Interviewer: The target is an HTH arsR-type domain-containing protein from unclassified Bacteroidota, possibly just one domain of it: MKIVFELTGVNKFQNGGLNGELNGELNKGQQKVFKEIILKPGINASLISKKLNIPFSTVDKHIRVLLKLSIIERRGSKKTGGYYAI

The starting nanobody, numbered sequentially along its chain, is: QVQLQESGGGLVQAGGSLRLSCAASGRLPNNTVMGWFRQAPGKEREFVAAIYRVADMTYDADSVKGRFAISRDNAKNTVYLQMNSLKPEDTAVYYCAAKFNVLPAFSASDFKYWGQGTQVTVSS

Predicted structure:
């Protein structure tokens, strides 16, 4: 039983997402994106969005979580780069 | 810097069940994969099962599929191997192992940390 305000301090921080105190486990959407990156090293967010039929903005949000958890990294240029499991 | 300790091995009759545990000491990064290998006398160490620390992703060897189930409790830094419908062919020393990458490669050489092993003996 947790009080959001104690976890996020004084500001209007909300949910226990990546910026909160995560327990280190991915939700189902994040896992789907993570699986695609493991299966296809170098895949970009656009292709993940198309394959999973999930909005690009949602895929991008999930990728940011995976990067912060240090289980993937981006390689290559901003235009032609993609994501790799590490 | 990471130590693994197995427990739960023993003697069991064919058709029986055992649950192995592996407790990890030290900090496990998010990209940890933990698993089980086994080695029967005169044979090479073989992969049994693996589980990702941060995702509900597991891999099982064909020889144990449907009979063994790997699971984890991240709060305890522990993984489990539930072994059901045991056969004499499952007799081996079972080793817990860990690696700090999420790549889907599960040869013994892909794993960096190893426990000392626990004996499982399945009598006919």
């Amino acid at each position: 039983m947790k009080i959001v305000f104690e976890l996020t301090g004084v500001n209007k921080f909300q949910n226990g997402g990546l910026n909160g105190e995560l327990n280190g486990e991915l939700n189902k959407g994040q896992q789907k994106v993570f699986k695609e990156i493991i299966l296809k090293p170098g895949i970009n967010a656009s292709l993940i969005s198309k394959k999973l039929n999930i909005p690009f903005s949602t895929v991008d949000k999930h990728i940011r979580v995976l990067l912060k958890l240090s289980i993937i990294e981006r390689r290559g240029s901003k235009k032609t780069g993609g994501y790799y499991a590490i | 810097q990471v130590q693994l300790q197995e427990s739960g091995g023993g003697l069991v009759q064919a058709g029986g069940s055992l649950r192995l545990s592996c407790a990890a000491s030290g900090r496990l990064p998010n990209n940890t994969v933990m698993g089980w290998f086994r080695q029967a006398p005169g044979k090479e160490r073989e992969f049994v099962a693996a589980i990702y620390r941060v995702a509900d992703m597991t891999y099982d060897a064909d020889s144990v599929k449907g009979r063994f189930a790997i699971s984890r409790d991240n709060a305890k830094n522990t993984v489990y191997l539930q072994m059901n419908s045991l056969k004499p062919e499952d007799t081996a020393v079972y080793y817990c192992a860990a690696k700090f990458n999420v790549l889907p490669a599960f040869s013994a050489s892909d794993f960096k940390y190893w426990g000392q092993g626990t004996q499982v003996t399945v009598s006919s």

Designer: Every structure and binding outcome here is a computational prediction, and none comes from an assay.

Interviewer: What does the nanobody substitution N31D do in CDR1?

Designer: It is predicted to be tolerated, and we keep the starting design. N31 only grazes the target's S70, I71 and I86, and aspartate grazes just I71, so there is probably little to disturb in this pose.

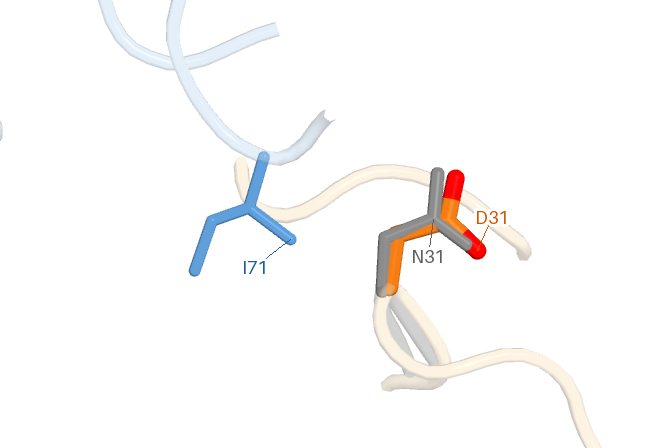
N31D near target I71, with the old side chain gray, the new one orange and target residues blue. Here and below, any dashes link polar atoms that lie close in one sampled model; a bond that most other predictions lack is treated as absent in the text.

Interviewer: And V102A, in CDR3?

Designer: That is a predicted gain, and it becomes the best design so far. Alanine gives up valine's packing on target A85 but keeps F34 and the backbone hydrogen bond with I86. The pose shifts, and the binder's N31 now packs on target I71 and hydrogen-bonds to I86's backbone. A smaller side chain may let the loops settle closer.

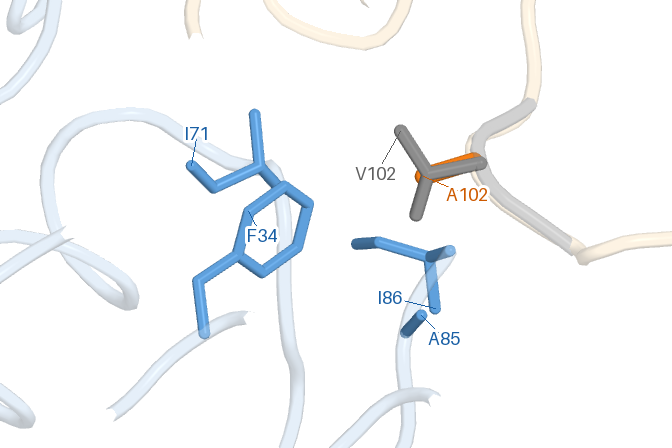
V102A with target F34, I71, A85 and I86.

Interviewer: With A102 in place, what about D56S in CDR2?

Designer: Predicted binding hardly changes, so it is not kept. Aspartate sits near the like charge of target E25, whereas serine hydrogen-bonds to E25 and T8. Both make a backbone hydrogen bond to target Q31. The chemistry looks friendlier, and the contacts don't explain why it earns nothing.

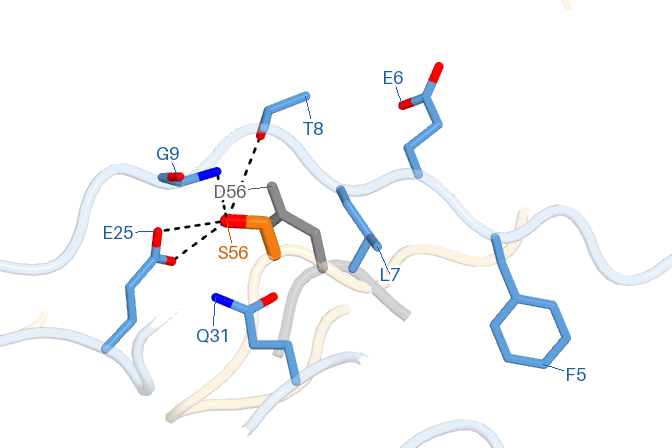
D56S with target T8, E25 and Q31.

Interviewer: Suppose D56G is paired with L103Y in CDR3?

Designer: The pair underperforms in silico, with a different pose. Glycine loses the hydrogen bond to target Q31, and position 103 moves from target A85 to I3. Either added flexibility or the bulky ring could be responsible.

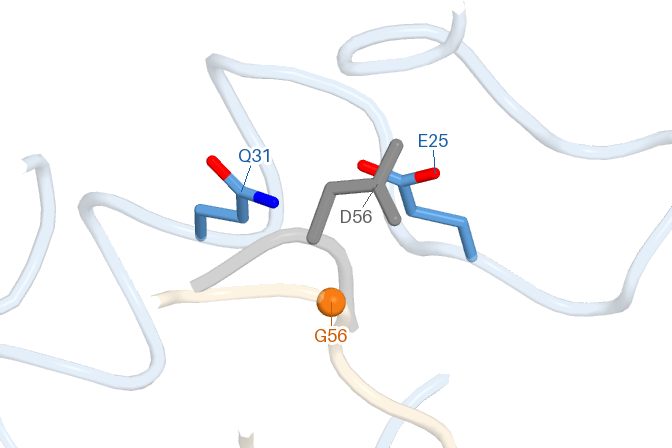
D56G with target E25 and Q31.

Interviewer: What happens with V54T in CDR2?

Designer: It is predicted to weaken binding. Valine packs on the target's L22 and L26. Threonine keeps L26, including their backbone hydrogen bond, but trades L22 for G24 as the pose shifts. The side chains are similar in shape, so I infer that a hydroxyl suits this leucine patch less than a methyl does.

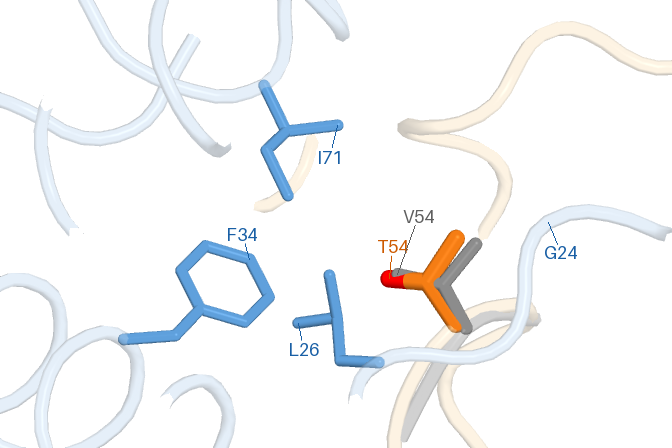
V54T with target G24, L26, F34 and I71.

Interviewer: And R27T in CDR1?

Designer: It comes out level in silico and is not adopted. Arginine's salt bridge with target E21 goes, the pose shifts, and threonine finds no lasting partner. That bridge seems dispensable, perhaps because water competes for both charges.

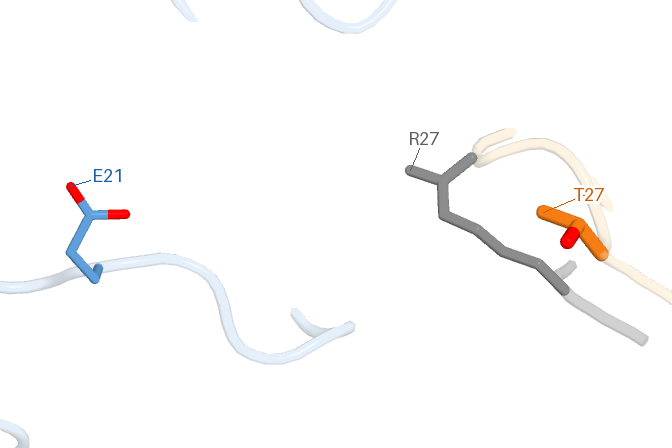
R27T with target E21.

Interviewer: How does N101S/P104R fare in CDR3?

Designer: It is predicted to be tolerated, with no advance on the best design so far. Position 101 only brushes target I86 either way. Proline packs on target I38, while arginine, in a shifted pose, packs on L39, so one contact may stand in for the other.

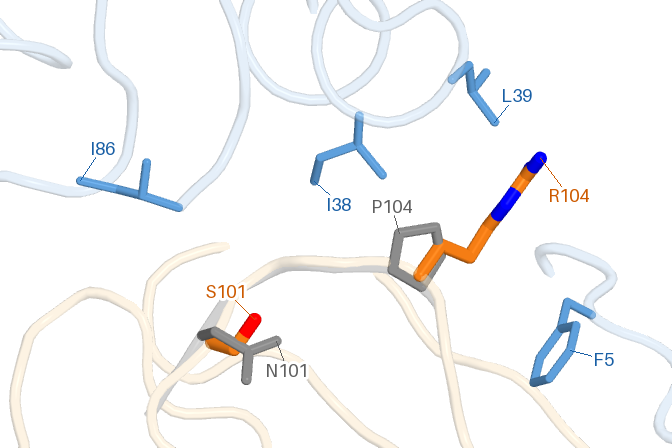
N101S/P104R with target I38, L39 and I86.

Interviewer: And N101S alone?

Designer: The prediction is essentially unchanged, and we keep asparagine. Serine skims target I86 just as lightly. Taken with the previous step, this suggests that neither substitution matters much.

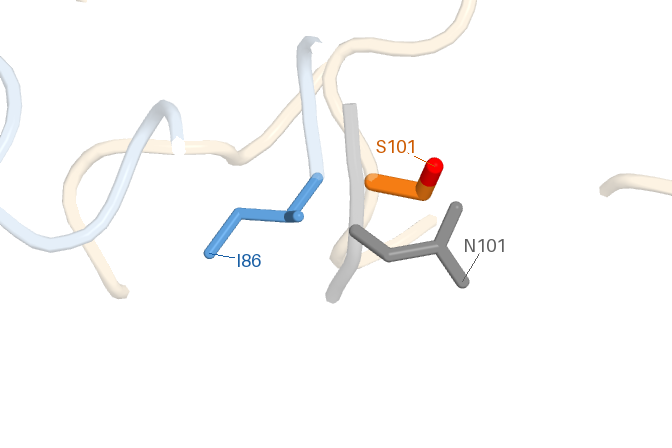
N101S with target I86.

Interviewer: What does A102I do?

Designer: It brings a large predicted loss. Isoleucine keeps target F34 and the I86 backbone bond, and adds packing on I71, A85 and I86. But the pose shifts: binder N31 loses its packing on target I86, and binder M57 leaves target I38. Since alanine also beats valine, bulk here seems to displace other parts of the interface.

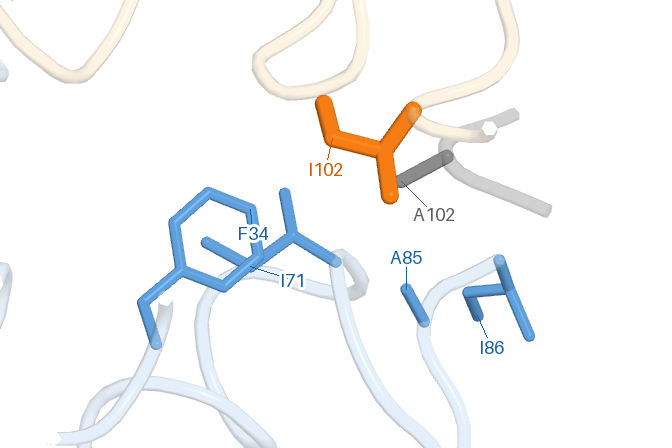
A102I with target F34, I71, A85 and I86.

Interviewer: Back in CDR1, what about N31W?

Designer: It is predicted to impair binding severely. Asparagine packs on target I71 and I86 and hydrogen-bonds to the I86 backbone, while tryptophan retains only I71. The binder's N30 also loses its bond to target L69. The ring is probably too large, and aspartate was tolerated before N31 had these contacts.

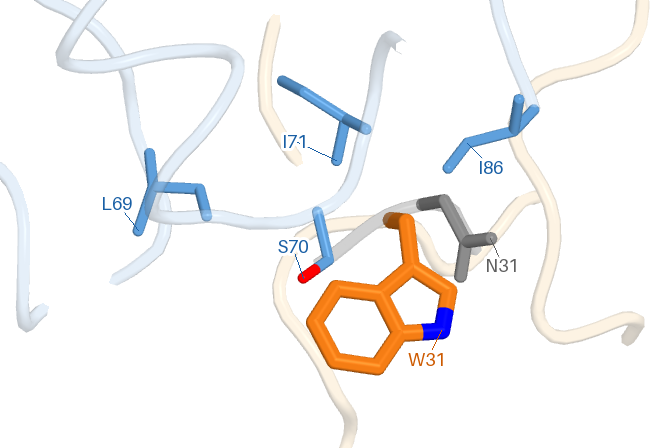
N31W with target L69, S70, I71 and I86.

Interviewer: How about V54R/L103V?

Designer: That underperforms badly in silico. In a shifted pose, arginine keeps the backbone bond with target L26 and hydrogen-bonds to G24, but stops packing on L22 and L26. The shorter V103 scarcely reaches target A85. Both substitutions give up hydrophobic contact, so either may contribute.

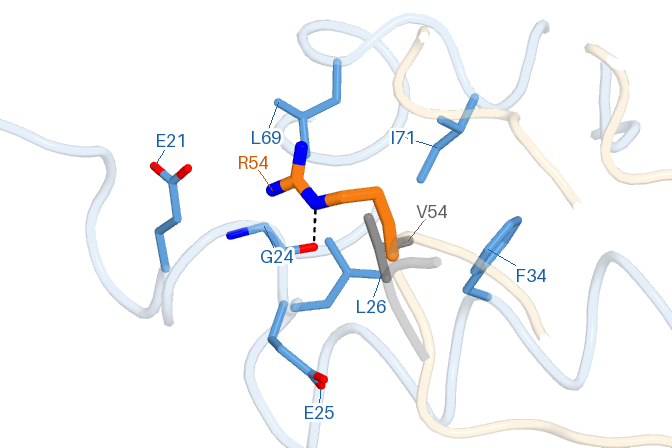
V54R with target G24, E25 and L26.

Interviewer: And N30R/V54L, spanning CDR1 and CDR2?

Designer: The predicted loss is large. Arginine still packs on target L69 but lacks asparagine's hydrogen bonds to the G20 and L69 backbones. Leucine leaves target L22 and spreads over G24, E25, L26 and I71, while binder N31 loses its hold on I71 and I86. Crowding is plausible, though I can't assign it to one substitution.

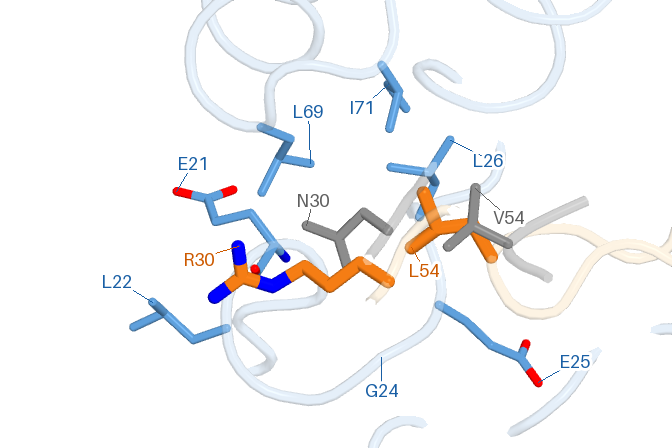
N30R/V54L with target L22, G24, L26, L69 and I71.

Interviewer: What comes of R53W/M57I in CDR2?

Designer: Together they are predicted to strengthen binding, and they join A102 in the best design so far. Position 53 makes no stable target contact before or after. Methionine packs on target F5, F34, K35 and I38, isoleucine only on K35, and binder L103 leaves target A85 as the pose shifts. These contacts don't explain the gain, and neither substitution can be credited alone.

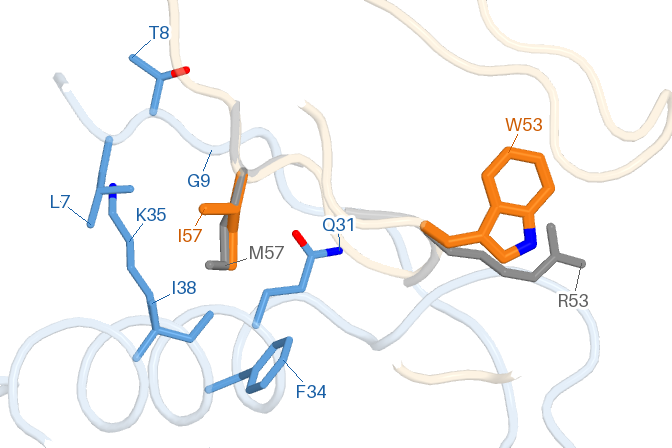
R53W/M57I with target F34, K35 and I38.

Interviewer: From that design, what does I57Y/N101Y do?

Designer: It is predicted to be very damaging. Y57 adds target I38 to the K35 contact, and Y101 packs on target I86, which asparagine only brushed. The extra packing doesn't account for a loss, although the rings may be awkward to accommodate.

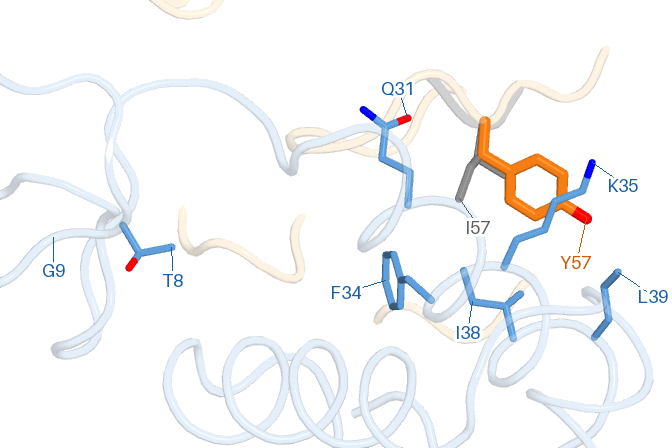
I57Y with target K35 and I38.

Interviewer: And Y52R/Y59I, both in CDR2?

Designer: They are predicted to weaken binding sharply. Arginine packs on target F34 and I38 as Y52 does, but brings charge to a hydrophobic surface. Position 59 goes from grazing target I38 to packing on I3. The pose shifts, binder A102 loses target F34, and binder N31 loses I71 and its I86 hydrogen bond. I suspect the missing ring at 52, but the pair can't show that.

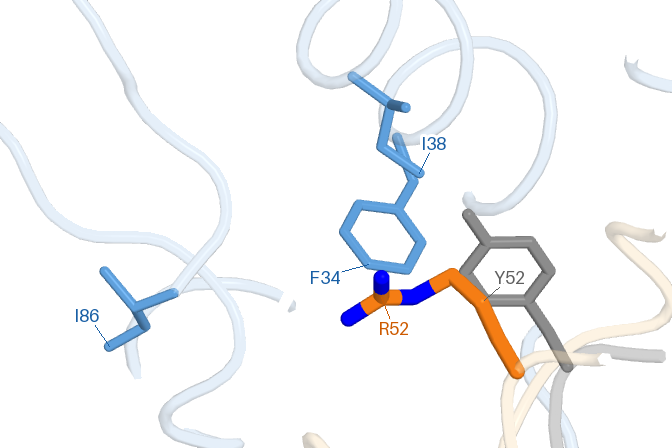
Y52R with target F34, I38 and I86.

Interviewer: What about V54Y with F106V in CDR3?

Designer: This is a predicted loss. Tyrosine keeps target L22 and the L26 backbone bond but exchanges L26 packing for G24. V106 reaches target M1 and I3, where phenylalanine had no steady partner. Like the other replacements at 54, tyrosine fails to pack on both leucines, which may matter more than the added contacts.

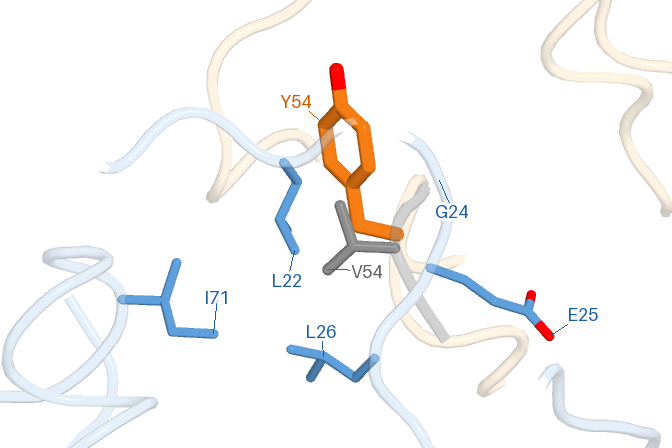
V54Y with target L22, G24 and L26.

Interviewer: And N30M/P104G?

Designer: It underperforms heavily in silico. Methionine packs on target L69 but cannot reproduce asparagine's hydrogen bonds to the G20 and L69 backbones. Glycine nearly loses target I38 and probably loosens CDR3. Binder N31 also stops packing on target I86, and binder V54 on target L22. Either substitution could drive the loss.

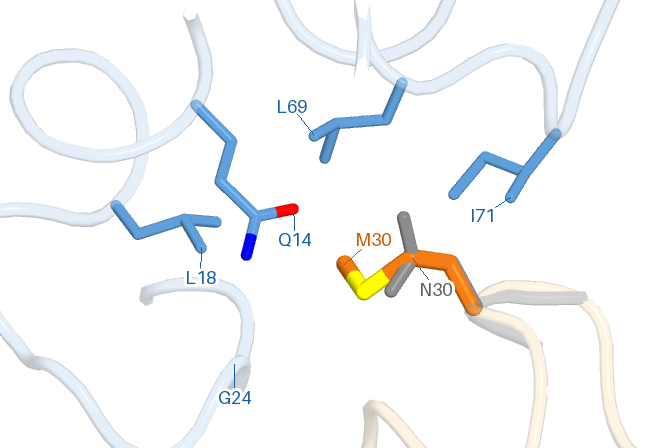
N30M with target G24, L69 and I71.

Interviewer: Which design is best overall?

Designer: The one carrying R53W/M57I/V102A, which outperforms the starting nanobody in silico and has a confidently predicted interface: QVQLQESGGGLVQAGGSLRLSCAASGRLPNNTVMGWFRQAPGKEREFVAAIYWVADITYDADSVKGRFAISRDNAKNTVYLQMNSLKPEDTAVYYCAAKFNALPAFSASDFKYWGQGTQVTVSS

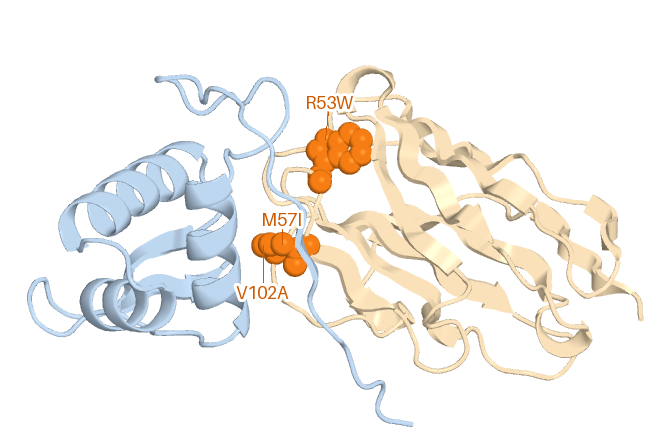
The final complex, with the target pale blue, the binder pale orange and side chains that differ from the start as orange spheres.

Interviewer: So what does this target want from a binder?

Designer: The predictions favor compact side chains where backbones meet. That means alanine at binder position 102, against target F34 and bonded to I86, and valine at 54, against target L22 and L26. They favor asparagines at 30 and 31, hydrogen-bonding to the target backbone at G20, L69 and I86. Y52 covers the target's hydrophobic F34 and I38, and W53 with I57 is favored as a pair. The support for N30 and Y52 comes only from combined substitutions.

There is more latitude at binder positions 27, 56, 101 and 104, where T27, S56, S101 and R104 are predicted to be tolerated, though designs with glycine at 56 or 104 fall behind. The predictions argue against bulk at 31 or 102, polarity or extra size at 54, and adding contacts at the expense of the existing fit.